# Fitting a minibinder to a SnoaL-like domain

How does a small helical protein cover a surface that mixes oily, aromatic and charged side chains? This site on a SnoaL-like domain-containing protein has all of them. Burying nonpolar groups is favorable only if the shapes fit, and polar groups that lose their water need new partners.

Target sequence: MSTLRTVFDNVAGFYAGLDTQPLERLSALYHPNALLVDPFGQHQGLPAIQRYFAHLLENTAQCYFTVDDPVCDTHRFAMSWTMHWSHPRIAGGKPLSLSGCSIVEVQQTHITHQRDFYDAGEMIYEHLPVLGWAIRHVKRRVCA

Starting binder, 63 residues: MSEEEEALEELAAAIVAMYDIKGHELTEEKIERWLEDIKERLGLDDEEAERVRELIREFKAEQ

In silico complex, binder last:
Amino acid sequence: MSTLRTVFDNVAGFYAGLDTQPLERLSALYHPNALLVDPFGQHQGLPAIQRYFAHLLENTAQCYFTVDDPVCDTHRFAMSWTMHWSHPRIAGGKPLSLSGCSIVEVQQTHITHQRDFYDAGEMIYEHLPVLGWAIRHVKRRVCA
Amino acid sequence: MSEEEEALEELAAAIVAMYDIKGHELTEEKIERWLEDIKERLGLDDEEAERVRELIREFKAEQ
């Protein structure tokens, strides 16, 4: 099993049980100087990444990922995933999902760069049925 | 409360909640970018976007 495949397995395993994981495991996954980028901002360094995951778990009732098999290069891999999450202030707290992918760069056994790709608007707009209905009516009017 | 006002409240609350989840500060600059996005992608007019801005500020102040 390649070093890159081992890093993927560890990351995917961590993400698959994210809401039951001890966050101390982050130091075994991410390099101290790692950069994590998403559509909302970025987290530079392990302490910031640890704070991000702590906030994520503190502010969600459920949060875990279904992670697909990766596409690997020499020093990086790409993985698609589905995030399963809930928040009491969004859609009445019902379980939600969001599909996306990540490009993950690795040095030795640690992640040095991770960029998460997903639609920030989809994460919010698609789960608000009343607003989605209203927007579809406005869009129909414009397109007629 | 009207159906439109409820929809705008849900949208504003969801934006604020997402920044709590992600652990990022929802700055005025980021609010402006969200207002432009809701106008561009959701077709809200200027008055509706301004209402969303007011609601975001209210929800932030309540935290």

Every structure here is a computed model, and every verdict on binding comes from a prediction about the interface rather than a measurement. All changes are in the binder. Each design is made from, and compared with, the best one so far, called the current lead.

## The end of helix 1 and the adjoining loop

Problem: What does H24Q do in the loop after helix 1?

Solution: The change is predicted to be beneficial, and the design becomes the current lead. Like the histidine, Q24 packs against target F40 and G41 and hydrogen-bonds to target H43. It trades packing on target Q42 for a hydrogen bond to that residue's backbone, which a flexible amide may reach more easily than a ring. Binder K22 also gains a salt bridge to target D38.

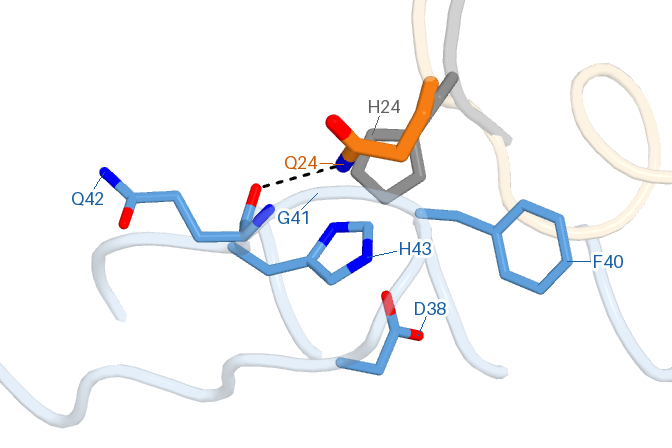
H24Q beside target F40, G41, Q42 and H43, with the old side chain gray, the new one orange and target residues blue. These views use one predicted model apiece and draw its polar contacts as dashes; the text goes by what most predictions agree on, which may be fewer bonds.

Problem: How does K22H, near the end of helix 1, fare?

Solution: It is predicted to be deleterious and is dropped. Histidine keeps the packing on target F40 and Y52 and the hydrogen bond to target Y118, but loses the salt bridge to target D38 and the hydrogen bond to Y52. In these surroundings, the shorter, mostly uncharged side chain seems to gain nothing in return.

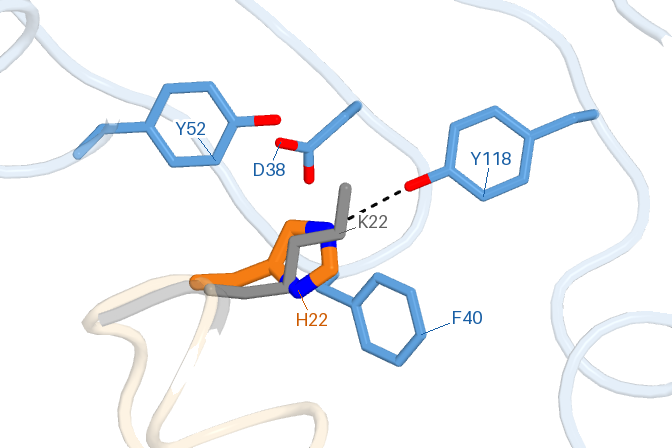
K22H with target D38, F40, Y52 and Y118.

Problem: What if K22H comes with D45M, in the loop after helix 2, and E48F, in helix 3?

Solution: The combination is predicted to be deleterious, so the current lead stands. H22 gives up the same polar contacts. M45 and F48 replace largely idle acids and pack on target V142 and V138, respectively, while the start of helix 1 loses its contacts with target W133 and R136. The added nonpolar packing apparently does not cover the losses.

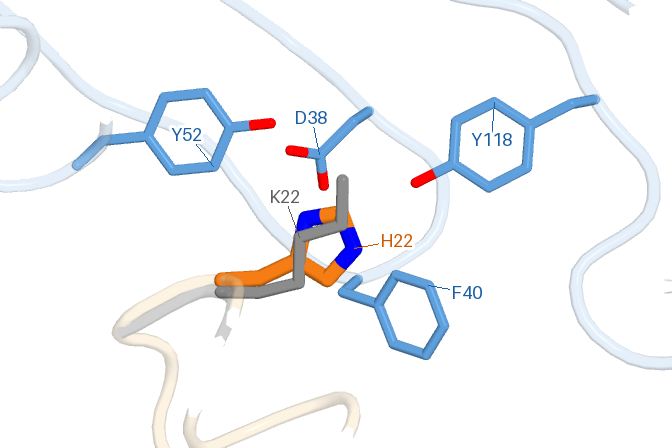
K22H, from the combined design, with target D38, F40, Y52 and Y118.

## The flanks of the interface

Problem: What follows from A17P and D20F in helix 1, L42F in helix 2 and G43Y just beyond it?

Solution: This set is predicted to be strongly deleterious and is discarded. No reliable bound arrangement emerges. Proline can disrupt a helix, and replacing D20 removes a salt bridge to target R89. The new aromatic rings might also crowd the region where L42 meets target Y125 and V130. No single change can be blamed.

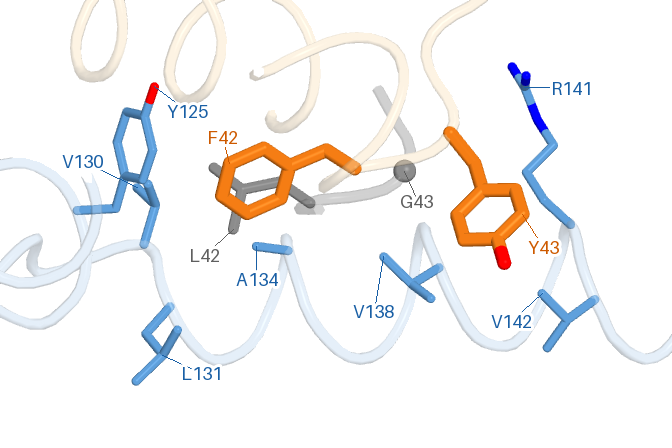
L42F and G43Y near target Y125, V130, L131 and R141.

Problem: What is the effect of L42K alone, at the end of helix 2?

Solution: The prediction is deleterious, and leucine stays. L42 packs on target Y125 and V130, whereas with lysine the model cannot place the binder with confidence. A charged group is probably costly against this nonpolar patch.

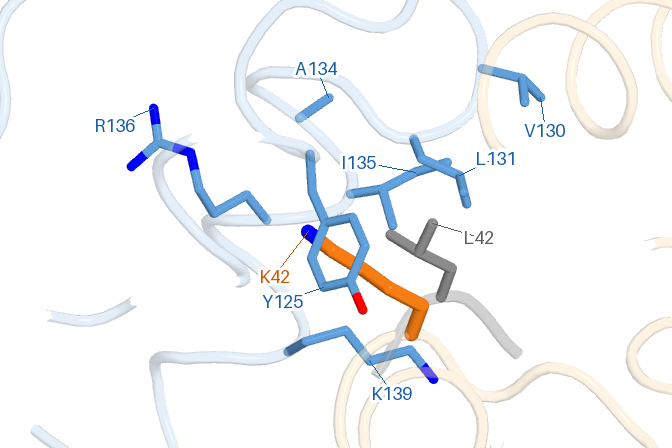
L42K near target Y125, V130, L131 and I135.

Problem: How do A7V, A17S and D20S in helix 1 combine with the loop change G43N?

Solution: Together they are predicted to be neutral and are not kept. V7 retains target V130 but loses target W133. S17 gains a hydrogen bond to target R89, while position 20 loses its salt bridge to R89 and its backbone hydrogen bond to target H55. N43 finds no lasting partner, and binder E3 and L11 lose contacts. Gains and losses may offset each other.

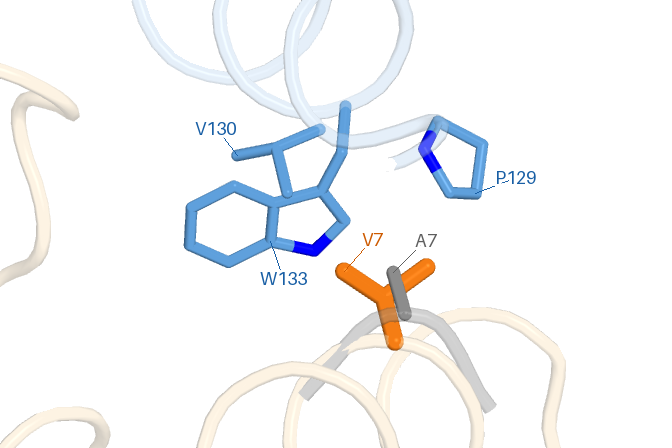
A7V with target P129, V130 and W133.

Problem: Does E58I, in helix 3, make a difference?

Solution: It is predicted to be neutral, leaving the current lead in place. Neither side chain makes sustained contact with the target, so the added hydrophobic surface has nothing there to cover.

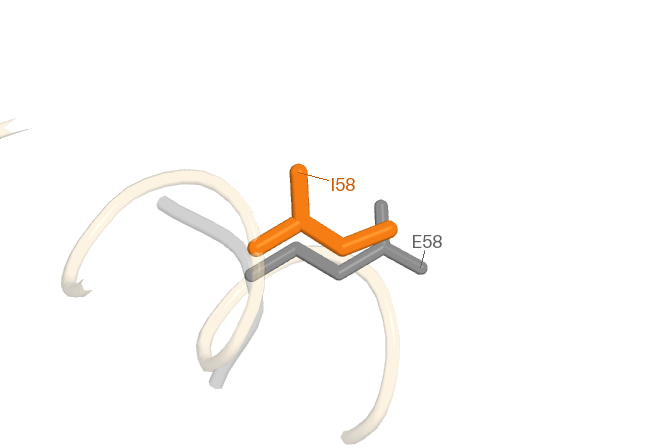
E58I, with no target residue close enough to be drawn.

## The contact faces of helices 1 and 2

Problem: What happens when M18V, I21M and K22H are made together in helix 1?

Solution: The trio is predicted to be beneficial and becomes the current lead. The smaller V18 keeps target F40, M123 and I124 but releases target W85. M21 picks up W85 and target T60, keeps target L56 and H87, and leaves target N59. H22 again lacks lysine's bonds to target D38 and Y52, but now packs on M123. Elsewhere, binder L11 and L42 gain packing while E3 and E4 lose contacts.

Since K22H alone is predicted to be deleterious, its neighbors evidently matter. They may repack the site in a way that suits histidine, though no individual change can take the credit.

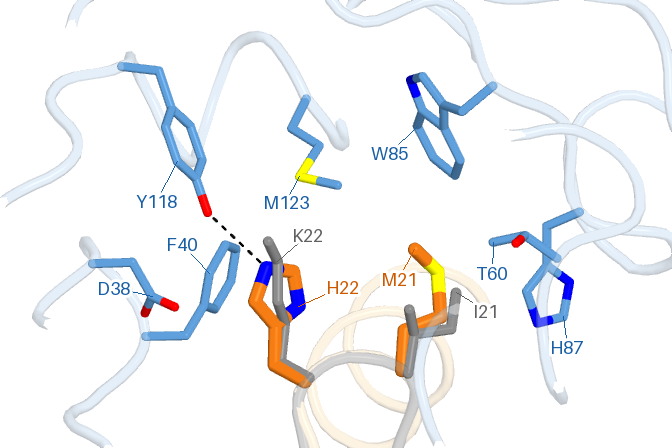
K22H and I21M with target F40, T60, W85, H87, Y118 and M123.

Problem: What comes of E10Q, earlier in helix 1?

Solution: A neutral effect is predicted, and the change is set aside. E10 rests on target P129, while Q10 only grazes target L128. The glutamate has no salt bridge to lose, which may be why its charge is dispensable.

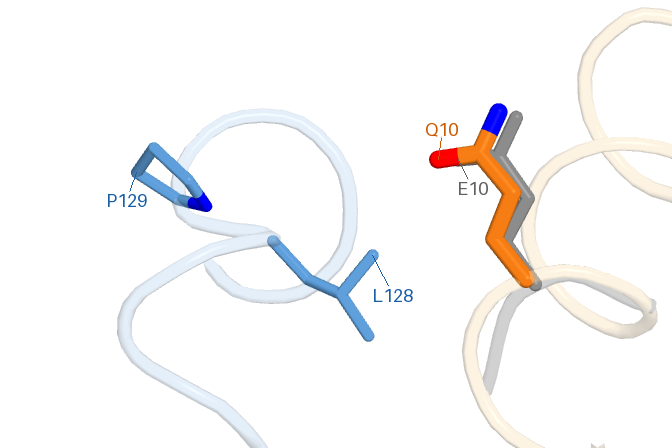
E10Q beside target L128 and P129.

Problem: How does I38M in helix 2 compare?

Solution: It is predicted to be beneficial and joins the current lead. Both side chains pack on target Y125, and binder A17 now packs on target H87. Unbranched, flexible methionine may settle better against the tyrosine ring, but the contacts alone do not establish the cause.

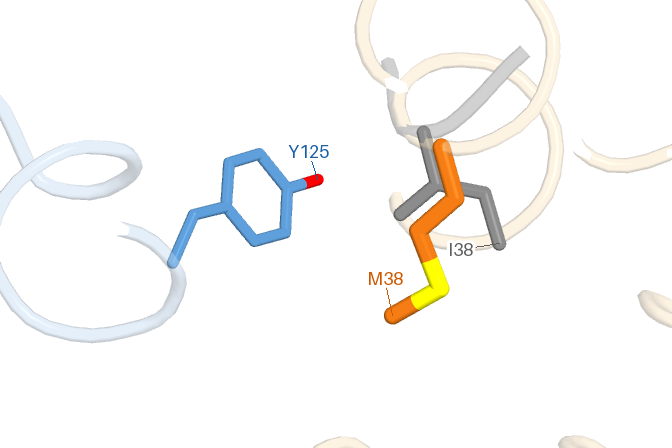
I38M against target Y125.

Problem: What does shortening a helix 1 side chain with E10A do?

Solution: This change is predicted to be neutral and is not adopted. Packing on target P129 fades to a light touch, suggesting that this contact contributes little.

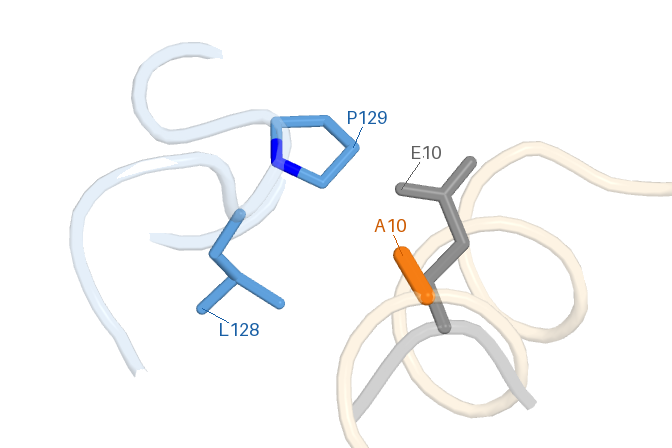
E10A beside target L128 and P129.

Problem: And if E10A is joined by I15V in helix 1 and E47S in helix 3?

Solution: The predicted result is neutral, so the current lead is unchanged. A10 packs on target P129 in this model, V15 meets target I124 as isoleucine does, and position 47 remains out of steady contact. The smaller side chains preserve the same partners.

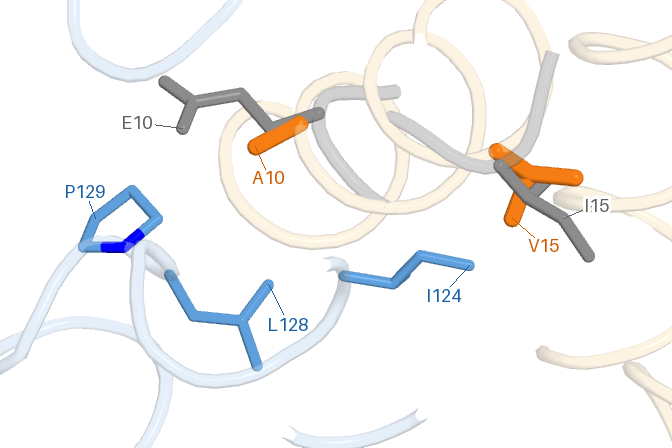
E10A and I15V with target I124, L128 and P129.

Problem: What about E10A with W34R in helix 2, D45N in the following loop and E48Q in helix 3?

Solution: These changes are predicted to be strongly deleterious and are rejected. W34 lies across target A120, G121, I124 and Y125, whereas arginine only skims part of that surface. D45 and E48, which in the current lead form salt bridges to target R140, lose them as amides. Since E10A alone is predicted to be neutral, the lost aromatic packing, the lost charges or both are the likely cause.

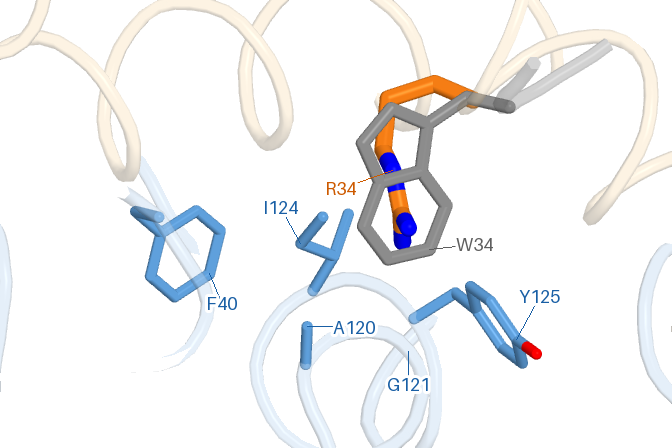
W34R with target F40, A120, G121, I124 and Y125.

Problem: What does A14L do in the middle of helix 1?

Solution: It is predicted to be strongly deleterious, and alanine stays. A14 lightly touches target I90 and I124, and leucine packs on both, so the contacts do not explain the loss. Possibly the gap is too narrow for leucine, whose bulk disturbs the seating of the helix.

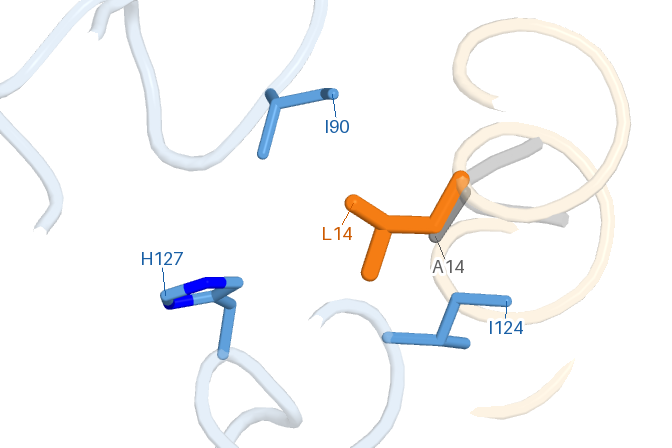
A14L among target I90, I124 and H127.

## Helix 1 and the surrounding contacts

Problem: How does helix 1 respond to E9R, A13T, I15V and A17V?

Solution: The group is predicted to be beneficial, and all of it enters the current lead. T13 packs on target R89, which alanine only brushes. V17 adds R89 to the existing contacts with target H87 and I90. V15 keeps target I124, position 9 still has no steady partner, and binder H22 loses its packing on target Y52. Modestly larger side chains at 13 and 17 plausibly fit this target loop better, but neither is tested alone.

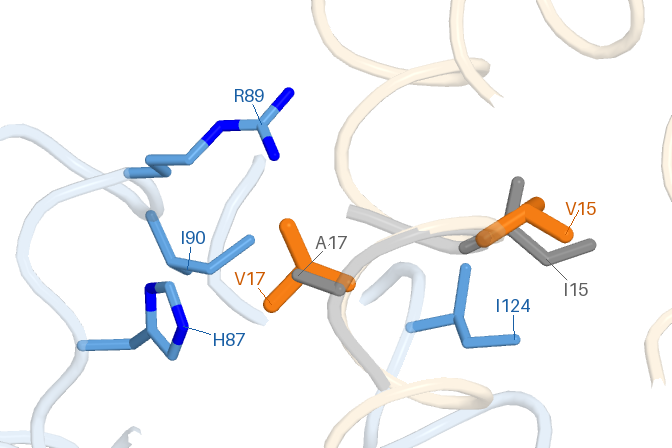
A17V and I15V with target H87, R89, I90 and I124.

Problem: What is the effect of H22M near the end of helix 1?

Solution: Methionine is predicted to be deleterious, so histidine remains. M22 packs on target F40 and Y52 but loses target M123, the hydrogen bond to target Y118 and a backbone hydrogen bond to target H43. Binder T13 also leaves target R89. Lysine and histidine can both bond to Y118, which suggests that this position benefits from a polar group.

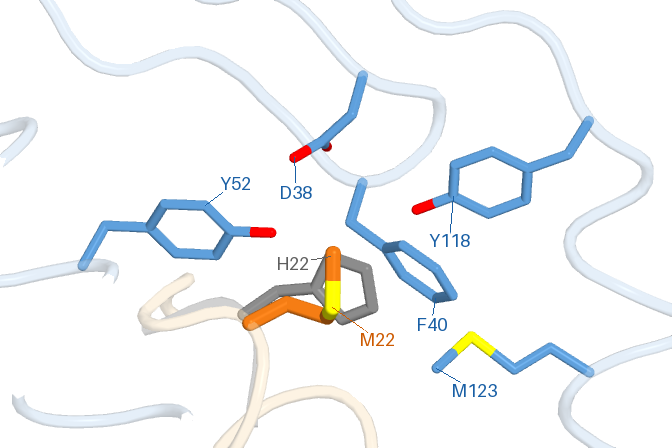
H22M with target F40, Y52, Y118 and M123.

Problem: How does E48M in helix 3 turn out?

Solution: The exchange is predicted to be neutral and is not carried forward. A salt bridge to target K139 gives way to packing on target W133 and H137. These interactions may be of similar value at the edge of the site.

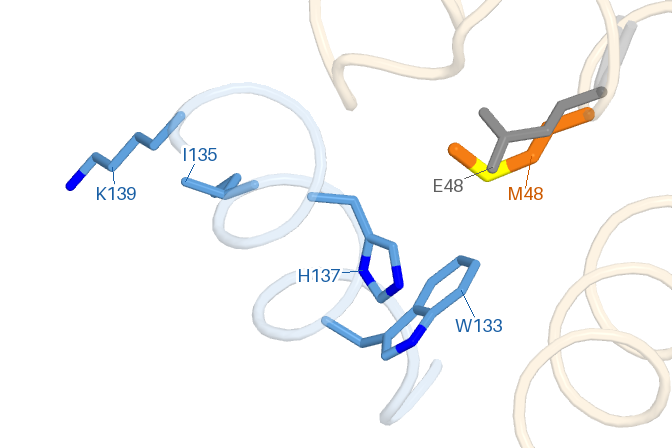
E48M near target W133, H137 and K139.

Problem: What results from V17S and M21T in helix 1, Q24Y in the adjoining loop and D37L in helix 2?

Solution: The outcome is predicted to be strongly deleterious, and the current lead is retained. The model finds no dependable placement for the binder. Smaller polar residues at 17 and 21 would cover less of the surface around target W85, H87 and I90. The other changes remove the side chains that hydrogen-bond to the target Q42 backbone and to target Y125. The share of each is unknown.

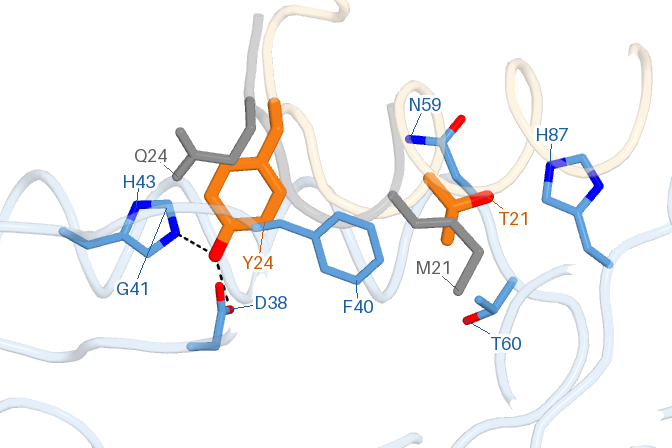
M21T and Q24Y with target F40, G41, H43, T60 and H87.

## The whole interface

The best design carries E9R, A13T, I15V, A17V, M18V, I21M, K22H, H24Q and I38M. It is predicted to bind far better than the starting binder, and its interface is modelled with confidence.

Final sequence: MSEEEEALRELATAVVVVYDMHGQELTEEKIERWLEDMKERLGLDDEEAERVRELIREFKAEQ

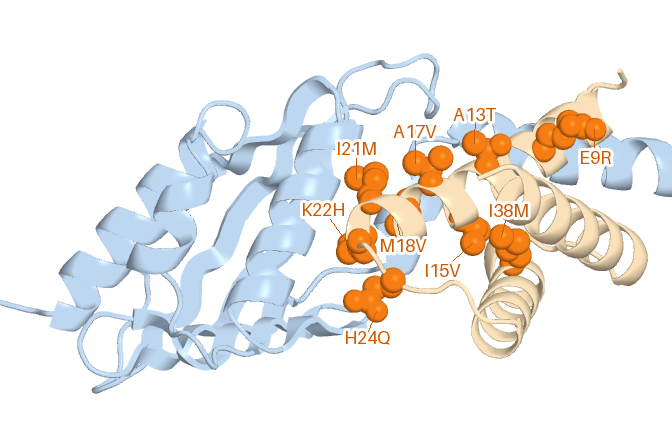
The final complex, with the target pale blue, the binder pale orange and side chains that differ from the start shown as orange spheres.

What does this target want from a binder? The predictions favor a closely fitted nonpolar face on helix 1: a small A14 and a compact V15 against target I124, V18 against target F40, M123 and I124, and M21 reaching target W85. T13 and V17 cover the target loop around R89. On helix 2, they favor the broad ring of W34 over target A120, G121 and I124, with M38 and L42 around target Y125.

The favored polar groups have specific partners. Binder H22 hydrogen-bonds to target Y118 and is favored in the company of V18 and M21. Binder Q24 bonds to the target Q42 backbone, D37 to target Y125, and R41 pairs with target D119. Binder positions 10, 48 and 58 tolerate the single changes tried.

The predictions argue against leucine's bulk at binder position 14, lysine at 42 and methionine at 22. On weaker evidence from combined changes, they also argue against proline within helix 1 and arginine in place of W34.